# Shaping a minibinder against a MULE transposase domain protein

Our target was a MULE transposase domain-containing protein from Bilateria, possibly just one domain of it.

Target sequence: MTRQLSEDALPESLPNPSHLARAANRRRQGNRPADPSDITFELAMDHIPDNFLVSDIQADESRHLIFSTPEQREILKDAKTWYSDATFRVVKSPFTQLFSVHAFVKRADEQVKQLPLAFALMSRRRKRDYKKVLWTIKQSLPGIKLKTIVLDFEAATWRAVRSVFGEEVTIKGCCFHWRQAVWRKADSLGLRMPYMTSGPVNTFIRHLLALPYLPAEHILLVVPTSICIC

The site was largely helical, a hydrophobic surface bordered by loops and a few charged side chains. Facing it was an 84-residue minibinder.

Starting design: SEEAMRELADILAELVPEAAKYLASKGYTAEEIMSLFSRIFKEDGDGLVFVLNVGDYTIRLRLIVREDDNGKITPEVDFDVERN

Predicted structure:
């Protein structure tokens, strides 16, 4: 029987990213220098929906807040493929990014919908920070069915996934941003016409665009860009 | 013309460091970036070389990616153009 979700139970009814940031910033006192030593603030629990905060990780000069409802966790536990995403626009000190985990769910009408299912406000983005976040998410999901994690080209995330989930989980790369970055620069340098002309320049640029898909053991991205959903 | 080939080589030499800098911005080390580029460049001493044959000319691009004491990654590319 295909699992079906009510729109009323979807995470979109939860606080938007700025609301999460306000809850995290509720208490500031004794601000310290430099870095977000002010990561010692208290959470404004009245701004966080019930059963939404999974963990408040405070370690190694970092703080990470993990959010996911019980309904979101049930969906994520059953998903065979997880998709990660990261954004920097909506967060302020002491946080540097909002990290999220998504999965696709088949609706009763057979349409597939991508759902954001877990969120982490992260103050640092080192390998060990991702490890703590991912390990905590994994521990909140006994009996996971995960087979594949799709990541962007961030080395810390890839290394943390390997550490937490081992070799049994396949890591696939989303190469959209790589191809976009390379192409934008090539176009800006005036290489569009040489590229459109079959020949050595076309071959070189095609190899550069395909670089993440060529065989390599530690950055294994053998999946064509057309599989990247981002 | 040789002048046109040198202009092309200069443009290609500007593109490669930008691609390498993108990988550096994603947290890869100089060694990892060199390893990726070795899929299409061939090893040549402490660097990598790519050879393009364009008409009567051969363009050689030489890439090396260095990492300083502060962890700053600096890709360097030079080129030469030679008539066949």
């Amino acid at each position: 029987m295909t699992r079906q979700l009510s729109e009323d139970a979807l995470p979109e009814s939860l606080p938007n990213p700025s609301h999460l940031a306000r809850a995290a910033n509720r208490r500031r006192q004794g601000n310290r220098p430099a870095d977000p030593s002010d990561i010692t603030f208290e959470l404004a629990m009245d701004h966080i929906p019930d059963n939404f905060l999974v963990s408040d990780i405070q370690a190694d000069e970092s703080r990470h807040l993990i959010f996911s409802t019980p309904e979101q966790r049930e969906i994520l536990k059953d998903a065979k493929t997880w998709y990660s995403d990261a954004t920097f626009r909506v967060v302020k000190s002491p946080f540097t990014q909002l990290f999220s985990v998504h999965a696709f769910v088949k609706r009763a009408d057979e349409q597939v919908k991508q759902l954001p299912l877990a969120f982490a406000l992260m103050s640092r983005r080192r390998k060990r920070d991702y490890k703590k976040v991912l390990w905590t998410i994994k521990q909140s999901l006994p009996g996971i069915k995960l087979k594949t994690i799709v990541l962007d080209f961030e080395a810390a995330t890839w290394r943390a996934v390997r550490s937490v989930f081992g070799e049994e989980v396949t890591i696939k790369g989303c190469c959209f941003h790589w191809r976009q970055a390379v192409w934008r620069k090539a176009d800006s340098l005036g290489l569009r016409m040489p590229y459109m002309t079959s020949g050595p320049v076309n071959t070189f640029i095609r190899h550069l665009l395909a670089l993440p898909y060529l065989p390599a053991e530690h950055i294994l991205l053998v999946v064509p860009t057309s599989i990247c959903i981002c | 013309s040789e002048e046109a080939m040198r202009e092309l080589a200069d443009i290609l030499a500007e593109l490669v460091p930008e691609a390498a800098k993108y990988l550096a911005s994603k947290g890869y080390t100089a060694e990892e970036i060199m390893s990726l580029f070795s899929r299409i460049f061939k090893e040549d001493g402490d660097g990598l070389v790519f050879v393009l044959n364009v008409g009567d000319y051969t363009i050689r691009l030489r890439l090396i990616v260095r990492e300083d004491d502060n962890g700053k990654i600096t890709p360097e590319v030079d080129f030469d153009v030679e008539r066949n």

The binder's first helix ran from target Val201 and Phe204 toward Trp178 and Phe153. A loop then turned beside target Ala155, and the second helix came back past target Leu211. Each effect was judged from a predicted interface, so structures and outcomes alike were computed, not measured. Every variant was built on, and compared with, the best design so far, which we'll call the working design.

## The two helices and the sheet

Let's begin with Tyr22Asn and Leu36Arg, made together. Binder Tyr22 had rested against target His177, Trp178 and Ala181, and Leu36 against target Leu211 and Ile219. The pair was predicted to be strongly deleterious. No reliable binding arrangement emerged. Polar side chains probably suited these greasy surfaces poorly, though we couldn't separate the two effects.

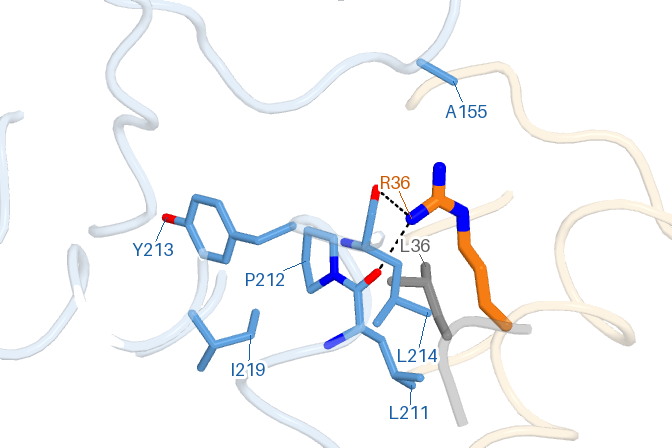
Leu36Arg, with the old side chain in gray, the new one in orange, and target residues including Leu211 and Ile219 in blue. Dashes in these pictures mark polar contacts in a single prediction; a bond that most other predictions lack is treated as absent in the text.

Next came Leu23Ser, at a first-helix position that touched target Trp178. This mutation was predicted to be beneficial, and it entered the working design. The serine lay against target Phe153, binder Arg39 gained a hydrogen bond to the backbone of target Pro212, and binder Tyr22 left target His177. Perhaps the smaller side chain let the helices settle differently.

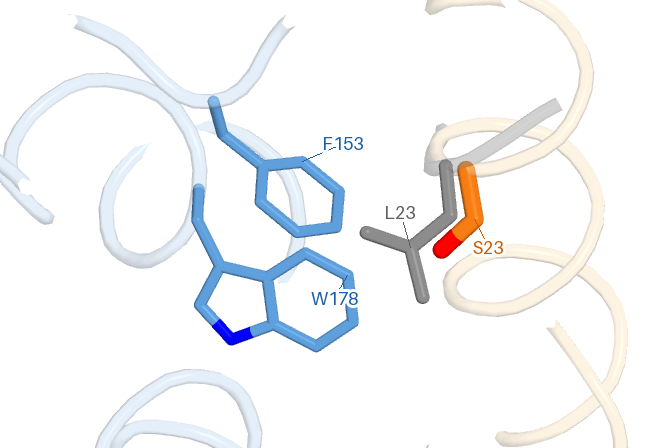
Leu23Ser beside target Phe153 and Trp178.

Glu32Trp and Arg39Trp replaced two charges on the second helix. Glu32 had formed a salt bridge with target Arg159, while Arg39 hydrogen-bonded to the backbone of target Leu211 and Pro212. The predicted effect was severely deleterious, leaving the binder's placement uncertain. Tryptophan presumably couldn't stand in for one or both polar anchors.

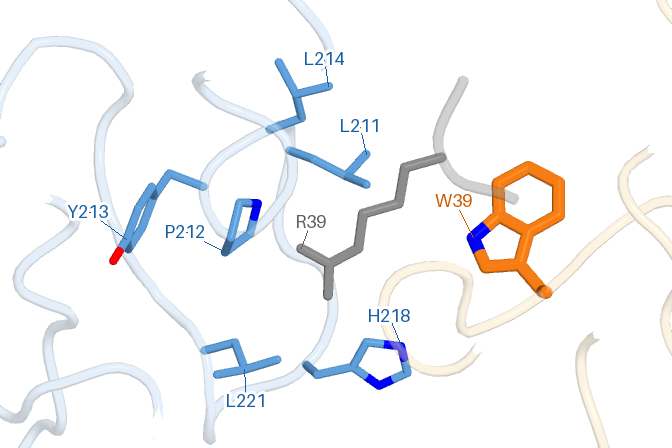
Arg39Trp, overlaid on the earlier design's pose, near target Leu211, Pro212 and Leu214.

In the binder's sheet, Phe50Lys changed a residue touching target Phe204, and Lys72Asn changed one with no consistent partner. Together they were predicted to be neutral, and neither was kept. Lys50 still reached Phe204, plausibly through the hydrocarbon part of its side chain, and binder Arg39 picked up target Ile219.

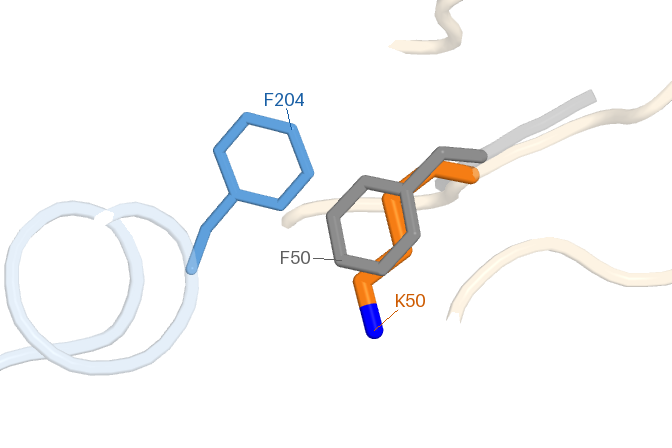
Phe50Lys beside target Phe204.

## The turn between the helices

Now consider Tyr28Arg. This binder tyrosine had nestled among target Phe153, Glu154, Ala155 and Trp158, hydrogen-bonding to the last. Arginine was predicted to be highly deleterious. The complex could no longer be modelled with confidence, which suggested that this niche favored an aromatic ring over a flexible, charged chain.

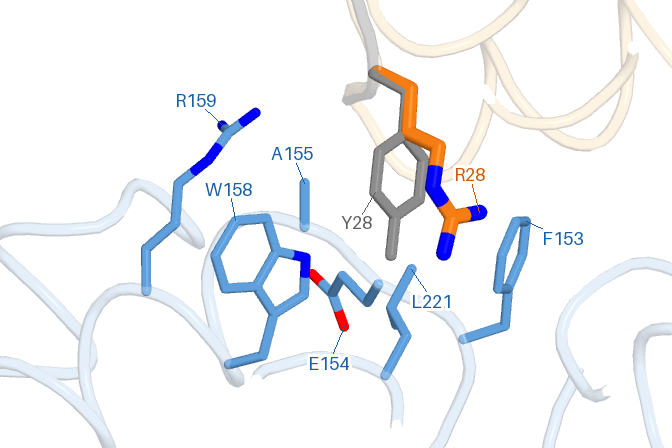
Tyr28Arg, overlaid on the earlier design's pose, with target Phe153, Trp158 and Arg159.

What about Lys26Asp? At the end of the first helix, the lysine had leaned on target Phe153 while its backbone hydrogen-bonded to that of target Ala155. The prediction was strongly deleterious, with no dependable docking. Aspartate could in principle keep the backbone bond, so the likelier problems were its short reach and its negative charge near target Glu154.

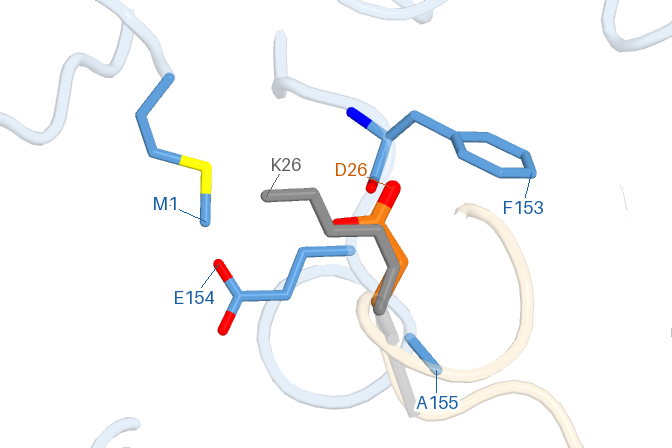
Lys26Asp, overlaid on the earlier design's pose, with target Phe153, Glu154 and Ala155.

Tyr28Pro returned to the ring lying against target Phe153 and Trp158. Proline was predicted to be severely deleterious. The binder found no convincing position, probably because proline both removed the aromatic surface and constrained the loop's backbone.

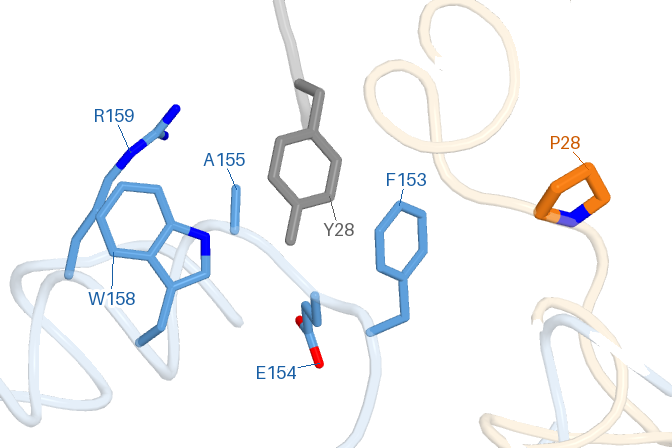
Tyr28Pro, overlaid on the earlier design's pose, near target Phe153, Ala155 and Trp158.

## The helical faces over target Phe204 and Leu211

Leu12Met altered a first-helix residue that bridged target Leu191 and Phe204. It came out as deleterious in the prediction. Methionine kept Phe204 but lost Leu191, although binder Tyr22 regained target His177. Leucine's branched shape may have filled this space better.

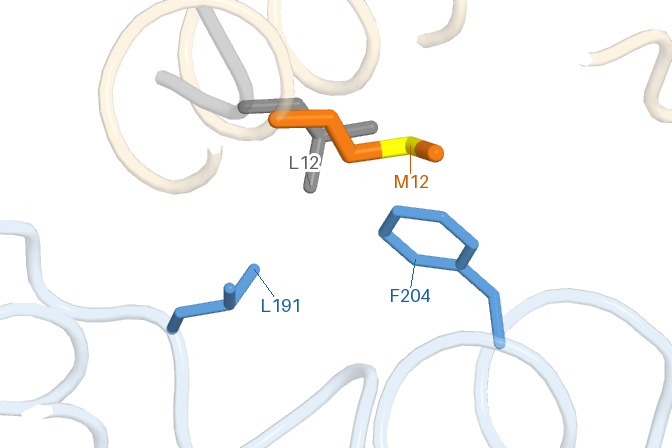
Leu12Met with target Leu191 and Phe204.

With Arg39Leu, we saw a lone change to the arginine that bonded to the backbone of target Leu211 and Pro212. It was predicted to be strongly deleterious. Leucine did make contact with target Leu211, Leu214, Ala216 and Ile219, but its side chain had no hydrogen bond to offer. Apparently, hydrophobic contact couldn't replace a polar grip on this stretch of backbone.

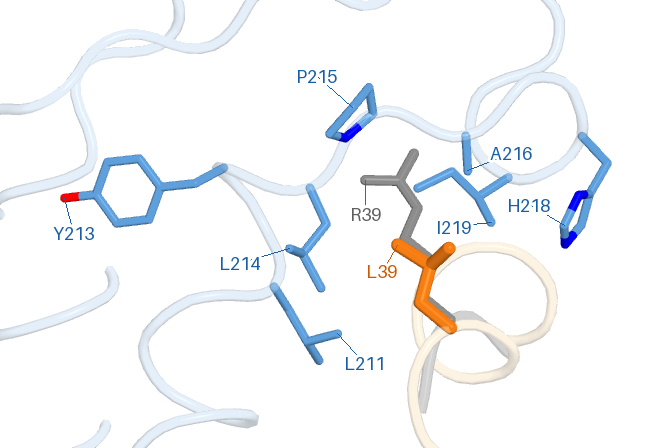
Arg39Leu among target Leu211, Leu214, Ala216 and Ile219.

Leu36Val and Arg39Lys then changed both that arginine and the binder leucine resting on target Leu211. Their predicted effect was highly deleterious, and no trustworthy arrangement remained. Keeping the chemical class wasn't enough: valine may have been too short, or lysine unable to mimic arginine's spread of hydrogen-bond donors.

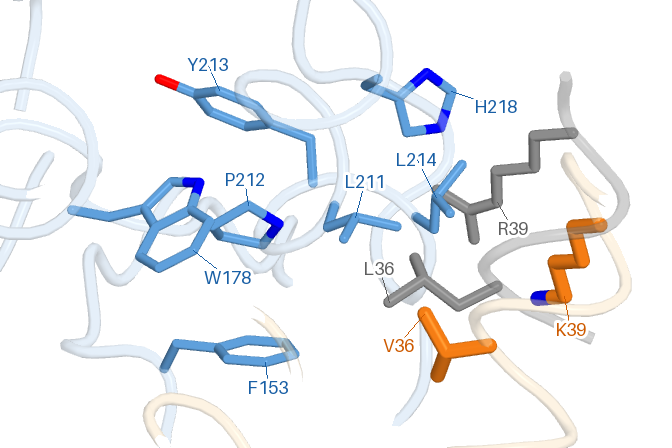
Arg39Lys and Leu36Val near target Trp178, Leu211 and Pro212.

Leu8Pro and Lys26Arg sat far apart on the first helix, where Leu8 had touched target Val201 and Lys26 had engaged target Phe153 and Ala155. This variant was predicted to be neutral, so the working design stood. Arg26 kept the lysine's contacts, adding a salt bridge to target Glu154 and a hydrogen bond to the Phe153 backbone, but it also approached the like-charged target Arg125. Pro8 made no lasting contact, and binder Leu12 lost target Leu191. Gains and losses may have cancelled.

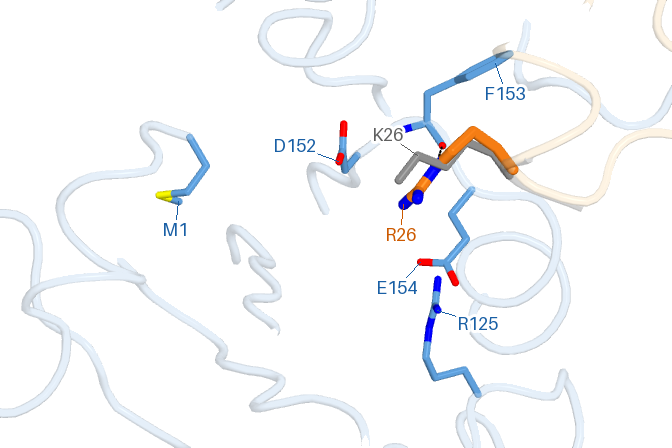
Lys26Arg with target Arg125, Phe153 and Glu154.

Leu36Tyr put a ring where leucine had met target Leu211. The mutation was predicted to be deleterious. Tyrosine retained Leu211 and reached target Phe153 and Pro212, while binder Tyr28 lost its hydrogen bond to target Trp158. The rigid ring may have won its extra contacts by disturbing the fit nearby.

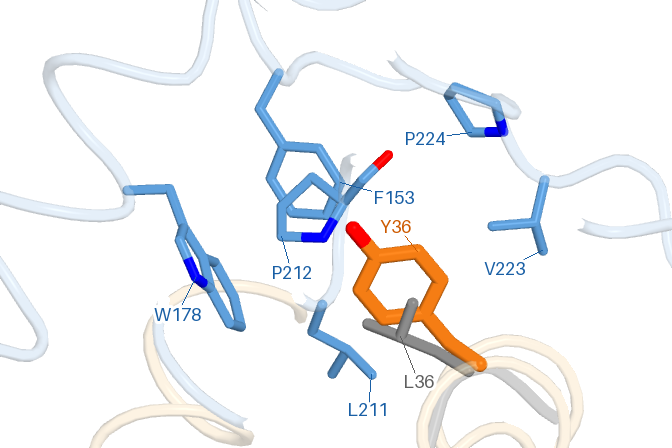
Leu36Tyr among target Phe153, Trp178, Leu211 and Pro212.

## The turn and its flanking helices

Glu32Ala changed the binder's salt-bridge partner for target Arg159, and its companion, Phe37Met, changed a ring lying on target Leu208 and Leu211. Together they were predicted to be severely deleterious. The binding geometry became uncertain, and losing the charge pair, the ring or both could have been responsible.

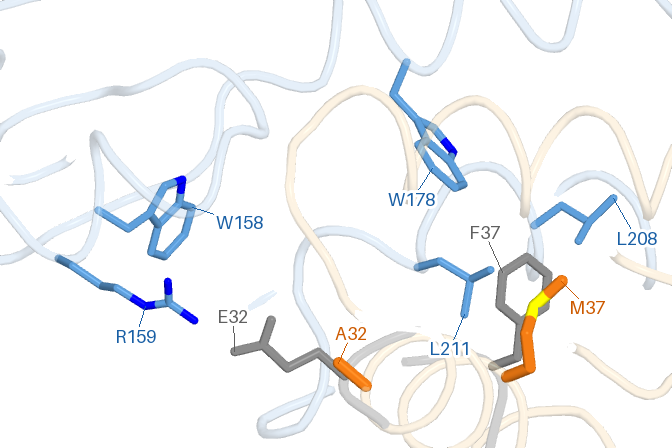
Phe37Met and Glu32Ala with target Arg159, Leu208 and Leu211.

Then came Ile11Lys with Tyr28Trp. On the first helix, Ile11 had touched target Leu189 and Leu191, while Tyr28 occupied its niche by target Phe153 and Trp158. The prediction was beneficial, and both mutations joined the working design. Lys11 kept the isoleucine's partners, and Trp28 kept the tyrosine's, though without the hydrogen bond. Elsewhere, binder Leu8 gained target Pro194, and binder Arg39 lost its bond to target Pro212. Neither mutation could be credited alone, but aromatic packing at position 28 seemed to matter more than the hydroxyl.

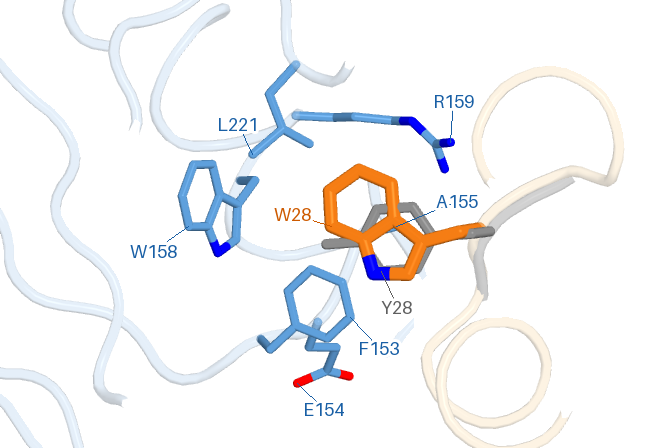
Tyr28Trp with target Phe153, Glu154, Ala155 and Trp158.

In Glu18Asp with Phe37Ser, the original first-helix glutamate had lain along target Lys185, and the phenylalanine on target Leu208 and Leu211. This combination was predicted to be strongly deleterious and gave no credible complex. Both variants lacking Phe37 had now fared badly, hinting that its ring mattered, although each carried another mutation.

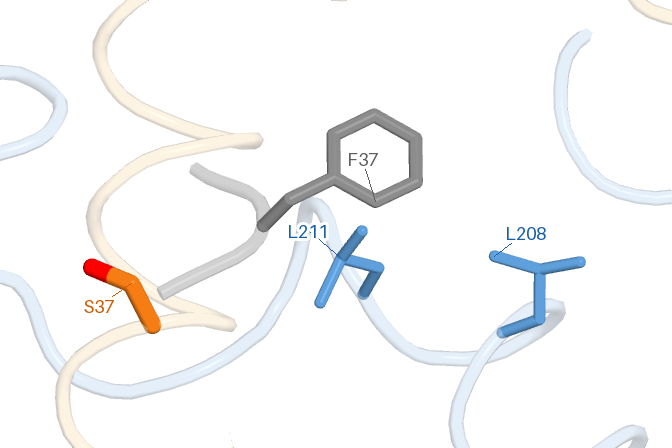
Phe37Ser, overlaid on the earlier design's pose, beside target Leu208 and Leu211.

Glu14Phe changed a first-helix contact with target Leu189, and Gly27Val changed a loop residue that only grazed target Ala155 and Arg159. The pair was highly deleterious by prediction, with the binder's position unresolved. The turn may have needed a backbone shape that glycine adopts more easily than valine, but Phe14 could also have contributed.

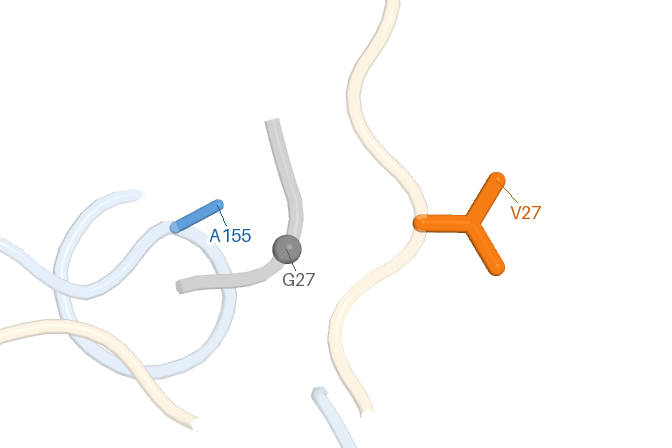
Gly27Val, overlaid on the earlier design's pose, beside target Ala155.

Pro17Lys and Leu36Met replaced a first-helix proline with no regular target contact and the leucine on target Leu211. They were predicted to be beneficial, and both were kept. Met36 touched target Phe153, Trp178, Leu211 and Pro212, and binder Leu15 gained target Ile205. Flexible methionine may have fitted where tyrosine was too rigid. Lys17 had no consistent target partner either, but removing proline could have steadied the helix, so the credit remained unassigned.

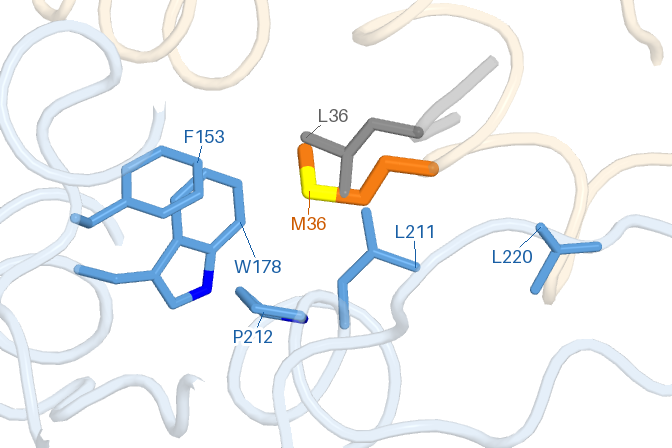
Leu36Met among target Phe153, Trp178, Leu211 and Pro212.

## The interface as a whole

That variant was the best overall. It carried Ile11Lys, Pro17Lys, Leu23Ser, Tyr28Trp and Leu36Met, and its confidently modelled interface was predicted to be far better than the starting one.

Final design: SEEAMRELADKLAELVKEAAKYSASKGWTAEEIMSMFSRIFKEDGDGLVFVLNVGDYTIRLRLIVREDDNGKITPEVDFDVERN

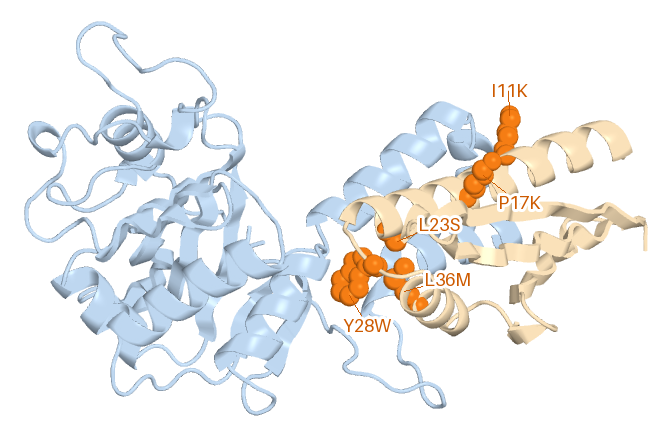
The final complex, with the target in pale blue, the binder in pale orange and side chains that differ from the start as orange spheres.

So what did this target want? The predictions favored a hydrophobic binder face, with Leu12, Leu15 and Phe41 covering the region around target Leu191 and Phe204, Tyr22 on target Trp178, and Phe37 on target Leu211. Around target Phe153, they favored a small residue at binder position 23, a long positive one at 26, an aromatic at 28 and probably a flexible hydrophobic one at 36. The polar anchors were binder Arg39, which in the final design bonded to the backbone of both target Leu211 and Pro212, and probably binder Glu32, paired with target Arg159. Lysine was tolerated at binder positions 11 and 50.

As for what to avoid in the binder, the predictions disfavored methionine at 12, aspartate at 26, arginine or proline at 28, tyrosine at 36 and leucine at 39. Less certainly, since the evidence came from paired mutations, they favored leaving Tyr22, Gly27, Glu32 and Phe37 alone.